User: The target is a TPM domain-containing protein from Mycobacteriaceae.

Target sequence: MTLAQAVTDSTGALSSEQIAEVKSTVKSLQAARDVRLWVVYVDAFNVPPGEWARKTLSLTNMGERDAILAVATKQRKYAFLVAPAAGNRQAVDDMRINTIEPKLRDGDFAGAAVAAATGLQTLS

Starting nanobody, numbered sequentially like the target: QVQLVETGGGLVQPGGSLRLSCTASGFNFSSNLYTWYRQAPGKQRELVAVIVIKYNIANYTDSVRGRFTISRDNTKNMVYLQMNSLKPEDTAVYYCNVNNDDSWGQGTQVTVSS

Predicted structure:
């Protein structure tokens, strides 16, 4: 999938207010750390989530300071890929387990993206 | 426009505690992102903690995780930073902010000195 903007919701699962809140946290991250977080909501992945996210980043010409959170809302599957310059492996793994996955289990799709953006903002 | 007033700073010995308060007046407090930053002399302002109340999220930089706690009192439109186990390297002017806006208060000085 080719991304034209930082937050893409093709599902209708998020309200316009939730989309604006996610966009605000992505903008804050970029201002604070020069990290671009791409957030994508789709109904389902037709390939494994990691493969889907890598292909999407490749088509979007990602830089060395890019990250993606891709969420399949109907499958409750996701990928969170973070370029090494944007976050170390241990911190990113901790974010997956401790902040992103709990939000997704609760069906809080906007909260998962807010957690990803604010978590990345706290890294050096 | 959001108006920010930070209080609660002071001089404290290493290992001590302080509680900073931020009064924020304006609109949409329940959906806002609140942050604490600090700035030591000659350094850039750096993030300390972030809270997003609507999503029940609190995050901290590694240098303060486990020692500092960000919180909010919804009834008083106040955001707090509880600082425990203070170290000399925590010495800075502390600022709160809403939505990482360009509007800043005067800040509150925290000095940790033996």

Expert: All the structures and binding outcomes that follow are computed predictions, not measurements.

User: How does the nanobody mutant I57→Y, in CDR2, compare with the starting design in affinity?

Expert: It is predicted to fall far short. I57 rests against the target's K103, V114 and A115, whereas with tyrosine no reliable binding arrangement emerges. The ring may be too large for that space. The starting design remains the incumbent.

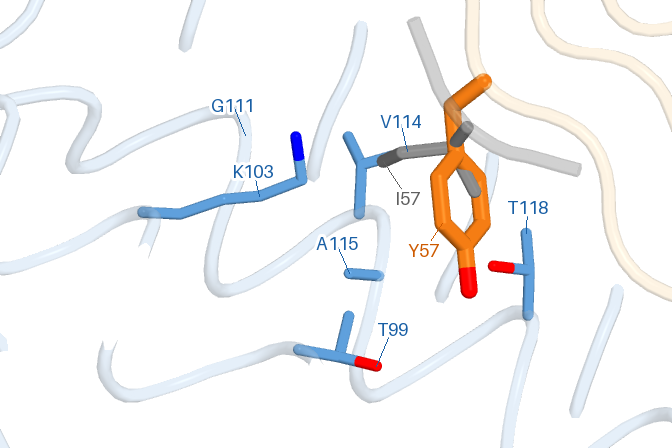
I57→Y near target K103, V114 and A115, with the old side chain gray, the new one orange and target residues blue. Throughout, dashed lines are the polar contacts of just the one model drawn; a bond that most other predictions lack is treated as absent in the text.

User: In which direction do Y55→H and N56→Q, together in CDR2, push binding?

Expert: Downward, in the prediction. Y55 hydrogen-bonds to target E21, lies against E21, A110, G111 and V114, and makes a backbone hydrogen bond with K103. Histidine keeps all this and adds a hydrogen bond to D108, while Q56, like N56, only grazes K103. However, the nanobody's K54 loses its salt bridge to target E17. That may be the cost, though neither mutation can be singled out.

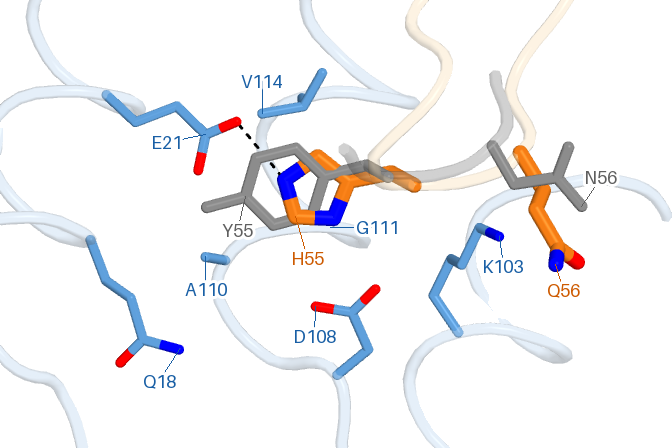
Y55→H and N56→Q near target E21, K103, D108 and V114.

User: With Y55→S, is binding tightened or loosened?

Expert: Greatly loosened, by the look of the prediction. Serine still hydrogen-bonds to target E21 but gives up the ring's contacts with A110, G111 and V114, and the neighboring K54 loses its hold on E21. New contacts from the nanobody's L33, V52 and I57 do not compensate. A hydroxyl alone seems a poor substitute for a ring that covers the helix surface.

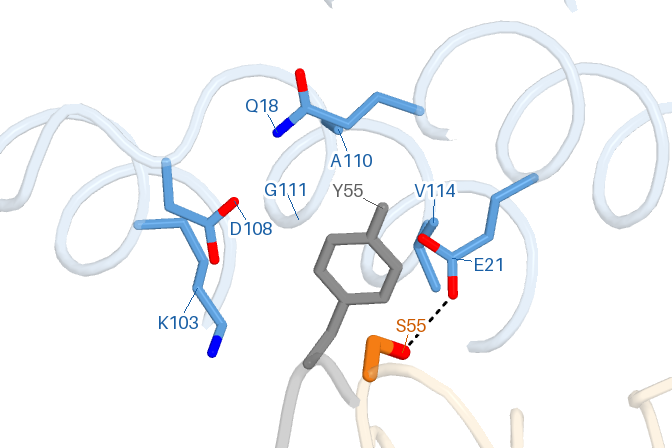
Y55→S near target E21, A110, G111 and V114.

User: Is the CDR2 double mutant V52→F with Y55→F an upgrade or a downgrade?

Expert: A large predicted downgrade, with no dependable placement on the target. V52 normally touches target V114, where phenylalanine could be too bulky, and F55 lacks the hydroxyl that tyrosine can offer E21. Either change, or both, could be responsible.

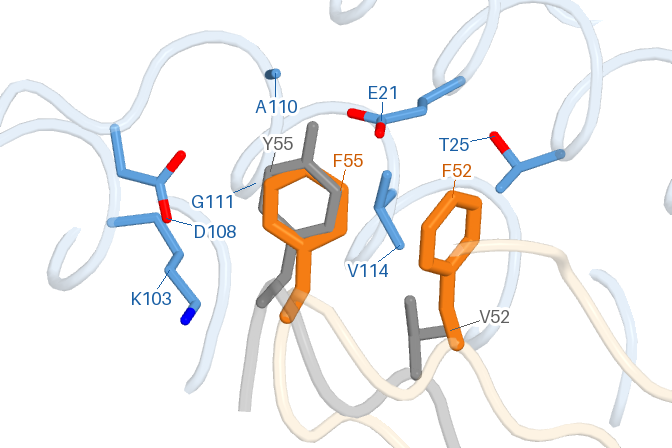
V52→F and Y55→F near target E21, G111 and V114.

User: How does K54→G with Y55→W compare with the incumbent?

Expert: Its predicted binding is far weaker, and the complex is again too uncertain to read contacts from. Glycine removes the positive charge that pairs with target E17 and E21, and makes the loop more flexible. Tryptophan puts a larger ring where tyrosine meets A110, G111 and V114. Their effects cannot be separated here.

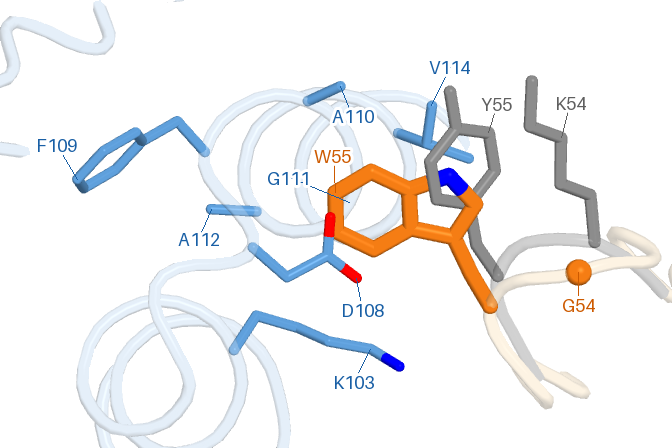
K54→G and Y55→W, laid onto the earlier design's pose, near target A110, G111 and V114.

User: Which way does N59→A, in CDR2, move binding?

Expert: Upward, as modelled. N59 both touches and hydrogen-bonds to target T118, and alanine keeps only the touch. The nanobody's framework residue L47 also loses contact with Q121. The lost contacts do not explain the gain, but a small nonpolar group may sit more easily against this helix than an amide, which must shed water to bind. The N59→A mutant becomes the incumbent.

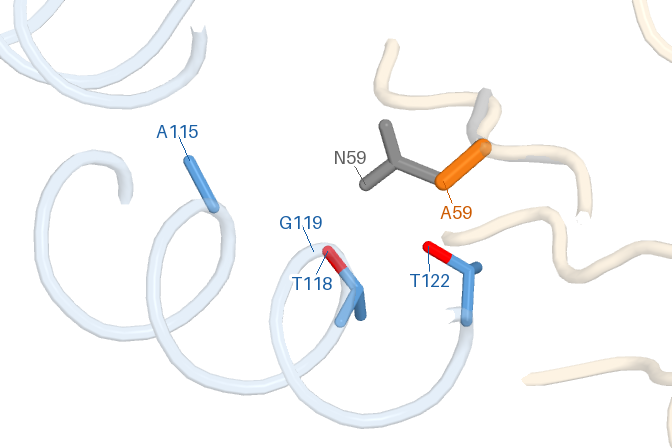
N59→A near target A115, T118 and T122.

User: Does N56→A tighten or loosen binding?

Expert: Seemingly neither, going by the prediction. Asparagine and alanine alike only brush target K103, so this side chain appears to contribute little. The incumbent keeps N56.

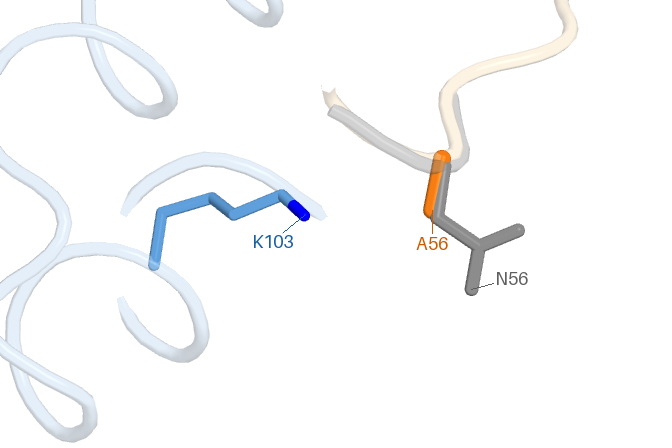
N56→A beside target K103.

User: Is A59→Y an upgrade or a downgrade?

Expert: A steep downgrade in predicted binding. Alanine touches just T118 on the target, while tyrosine also reaches T99, A115, G119 and T122, hydrogen-bonding to T99 and the backbone of A115. Elsewhere, though, the nanobody's Y55 loses its packing with E21, T61 leaves T122, and CDR3 residue N100 loses a hydrogen bond it makes to Q121 in the incumbent. The ring probably wins its local contacts by displacing the rest of the interface.

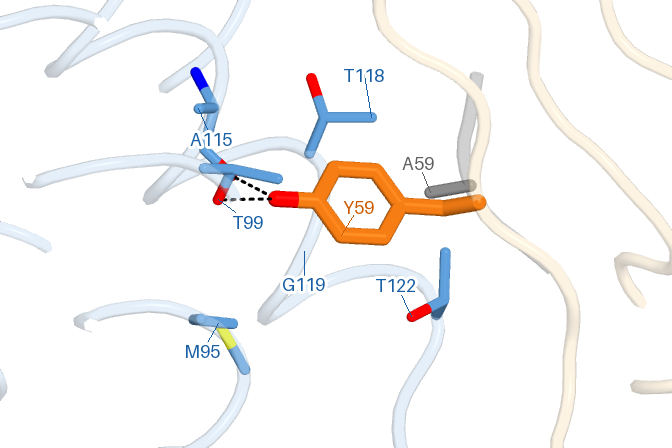
A59→Y near target T99, A115, T118, G119 and T122.

User: How does V50→I, in CDR2, measure up to the incumbent?

Expert: It matches it closely in predicted affinity. Valine sits against target T118, and the longer isoleucine extends to Q121 as well, while the nanobody's N100 loses its hydrogen bond to Q121. The gain and loss may roughly cancel. V50 stays.

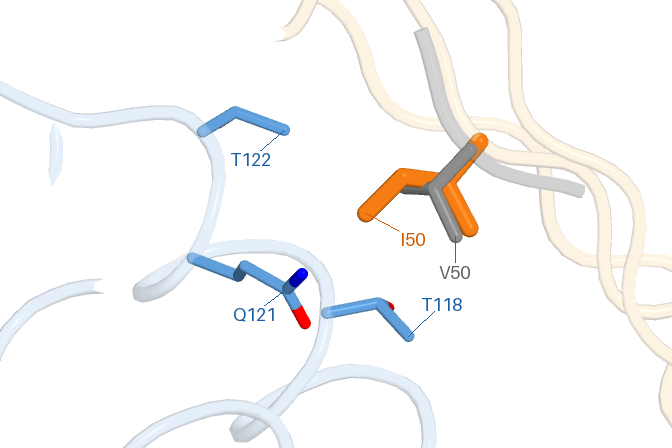
V50→I near target T118, Q121 and T122.

User: In which direction does V52→I push binding?

Expert: Sharply downward, according to the prediction. Isoleucine keeps valine's contact with target V114 and adds T118. The nanobody's L47 regains Q121, while N100 loses its hydrogen bond there. That bond also disappears with V50→I at no net cost, so the contacts do not account for this drop. Position 52 may simply lack room for another carbon.

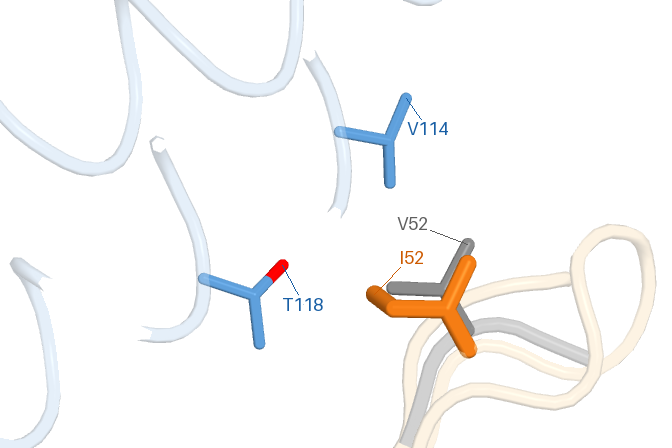
V52→I near target V114 and T118.

User: With K54→R, is binding tightened or loosened?

Expert: It looks much looser in the prediction. Lysine forms salt bridges with target E17 and E21 and lies along E21, whereas arginine keeps only the E21 salt bridge. The nanobody's Y55 also loses its backbone hydrogen bond with K103. Since the charge is unchanged, shape probably matters: arginine's broad, flat tip may not suit this acidic pair.

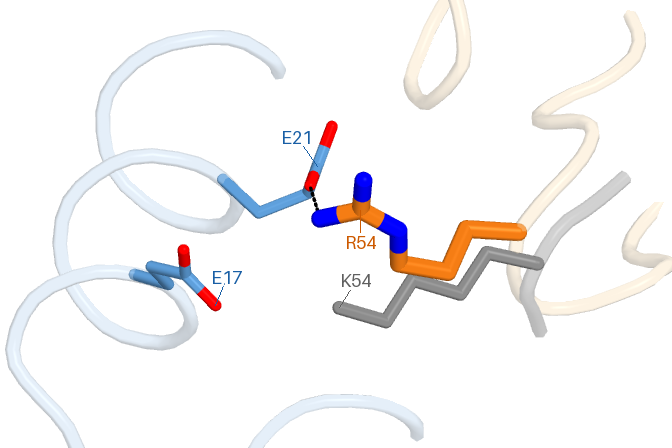
K54→R near target E17 and E21.

User: Is A59→N combined with N100→G an upgrade or a downgrade?

Expert: A large downgrade, as computed. N59 recovers its hydrogen bond to target T118, and L47 touches Q121 again, but this reverses an earlier improvement. In CDR3, N100 leans on target S28 and hydrogen-bonds to Q121, while glycine makes no lasting contact. Both mutations plausibly hurt, though their shares are unknown.

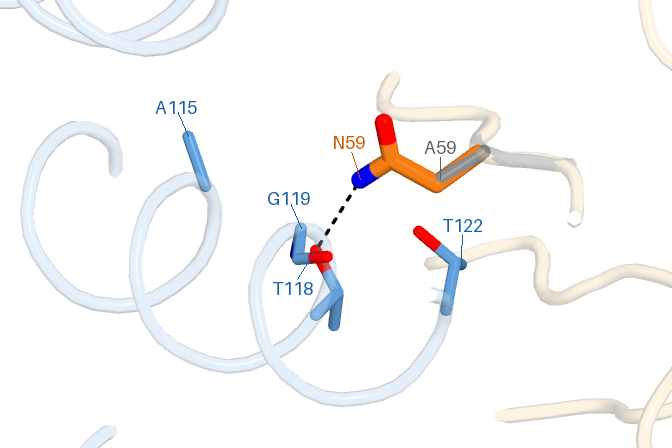
A59→N near target A115, T118 and T122.

User: How does N56→R with I57→V compare with the incumbent?

Expert: It is predicted to outperform it. R56, like asparagine, only skims target K103. V57 keeps the contacts that isoleucine has in the incumbent with V114, A115 and T118 but lets go of K103, and the nanobody's L33 gains contact with S28. A smaller residue at 57 may let the loop settle better, consistent with the tyrosine result there, but arginine could also contribute. Both mutations go into the new incumbent.

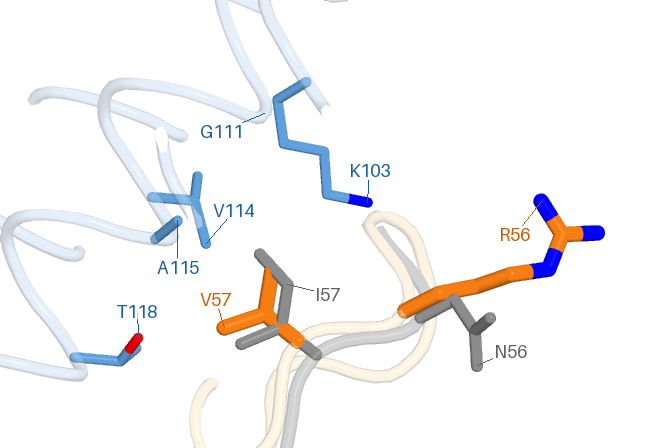
N56→R and I57→V near target K103, V114, A115 and T118.

User: Which way does L33→F, in CDR1, move binding?

Expert: Downward, by prediction. Leucine nestles against target T25 and S28, while phenylalanine hardly reaches S28. The nanobody's S31 loses contact with E21, and CDR3 rearranges: N99 and N100 lose backbone-mediated hydrogen bonds with S28, although N100 gains a different bond to it. The rigid ring seems to unsettle the neighboring loops along this helix.

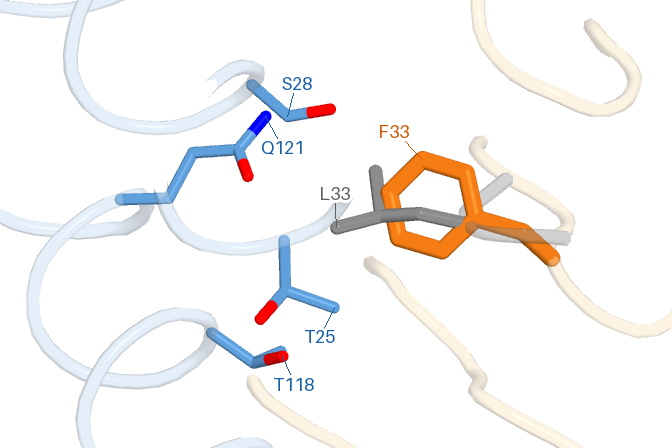
L33→F near target T25, S28 and Q121.

User: Does Y55→Q tighten or loosen binding?

Expert: It appears to loosen it greatly in the prediction. Glutamine preserves the hydrogen bonds with target E21 and K103 and still touches G111 and V114, but loses tyrosine's packing with E21 and A110. The nanobody's S31 and K54 also stop resting on E21, and L33 leaves S28. New contacts from V52 to T25 and N100 to S28 do not make up for this. As with serine, hydrogen bonding seems insufficient without the ring.

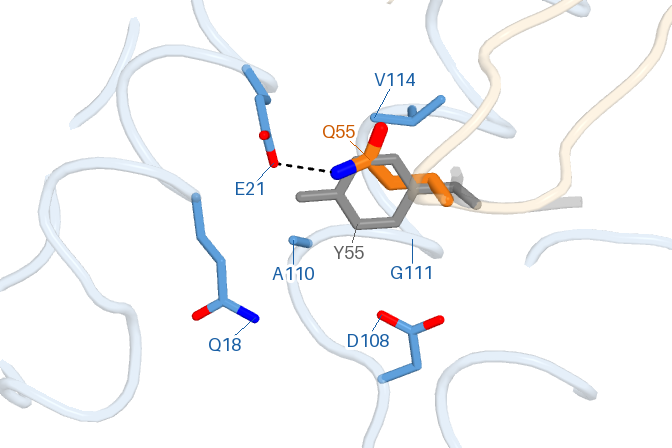
Y55→Q near target E21, A110, G111 and V114.

User: Is V50→F an upgrade or a downgrade?

Expert: A severe predicted downgrade, with no credible bound arrangement to inspect. Valine's place against target T118 accommodates isoleucine, but an aromatic ring probably exceeds the available room.

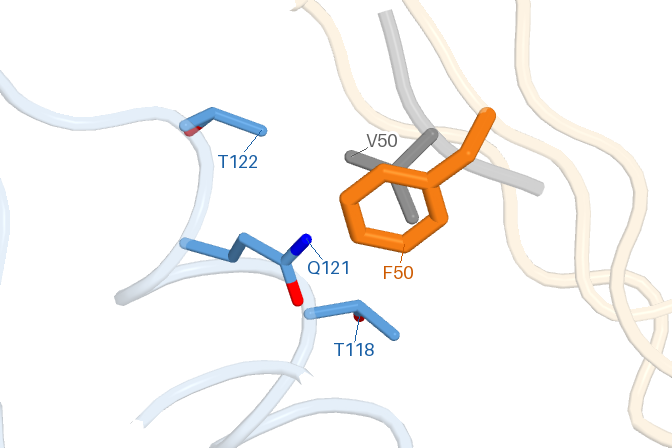
V50→F near target T118, Q121 and T122.

User: How does L33→Q compare with the incumbent?

Expert: It comes out ahead in predicted affinity. Glutamine trades leucine's contacts with target T25 and S28 for a hydrogen bond to Q121 on another helix. These surroundings are polar, so a flexible amide plausibly suits them better than either leucine or phenylalanine. This mutant becomes the incumbent.

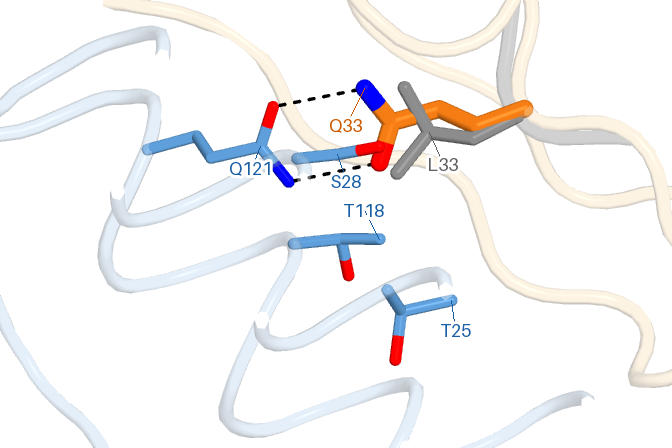
L33→Q near target T25, S28 and Q121.

User: Which design is best overall, and what does this target want from a binder?

Expert: The best carries L33→Q, N56→R, I57→V and N59→A. It is predicted to bind far better than the starting nanobody, with a confidently modelled interface.

Final sequence: QVQLVETGGGLVQPGGSLRLSCTASGFNFSSNQYTWYRQAPGKQRELVAVIVIKYRVAAYTDSVRGRFTISRDNTKNMVYLQMNSLKPEDTAVYYCNVNNDDSWGQGTQVTVSS

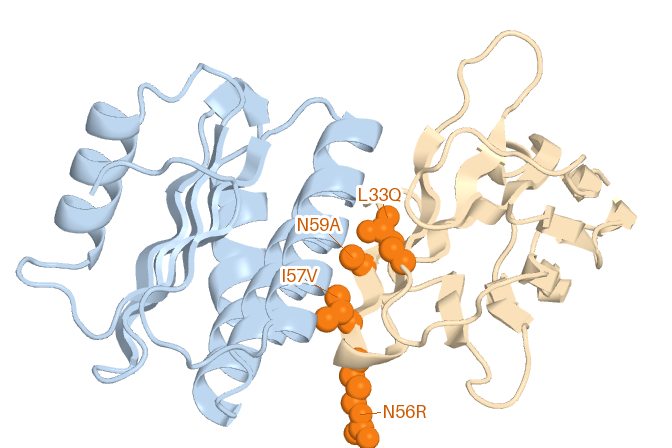
The whole final complex, with the target pale blue, the nanobody pale orange and side chains that differ from the start as orange spheres.

The predictions favor an interface built around CDR2. Lysine at 54 pairs with target E17 and E21, and tyrosine at 55 hydrogen-bonds to E21 while covering A110, G111 and V114. Against the target helix bearing V114, A115 and T118, they favor compact nonpolar side chains: valine or isoleucine at 50, valine at 52 and alanine at 59. Valine at 57 is favored together with arginine at 56, a position that makes little contact.

Around this core, the predictions favor polar partners for polar target residues, with the nanobody's Q33 bonding to Q121, N99 to S28, and N100 to both. Framework residues L47, Y60 and T61 support the interface at target T122.

They disfavor aromatic rings at 33, 50, 57 and 59, even slight extra bulk at 52, arginine at 54, and loss of the tyrosine at 55. Added contacts are not enough on this surface, where the favored side chains are those that fit without disturbing their neighbors.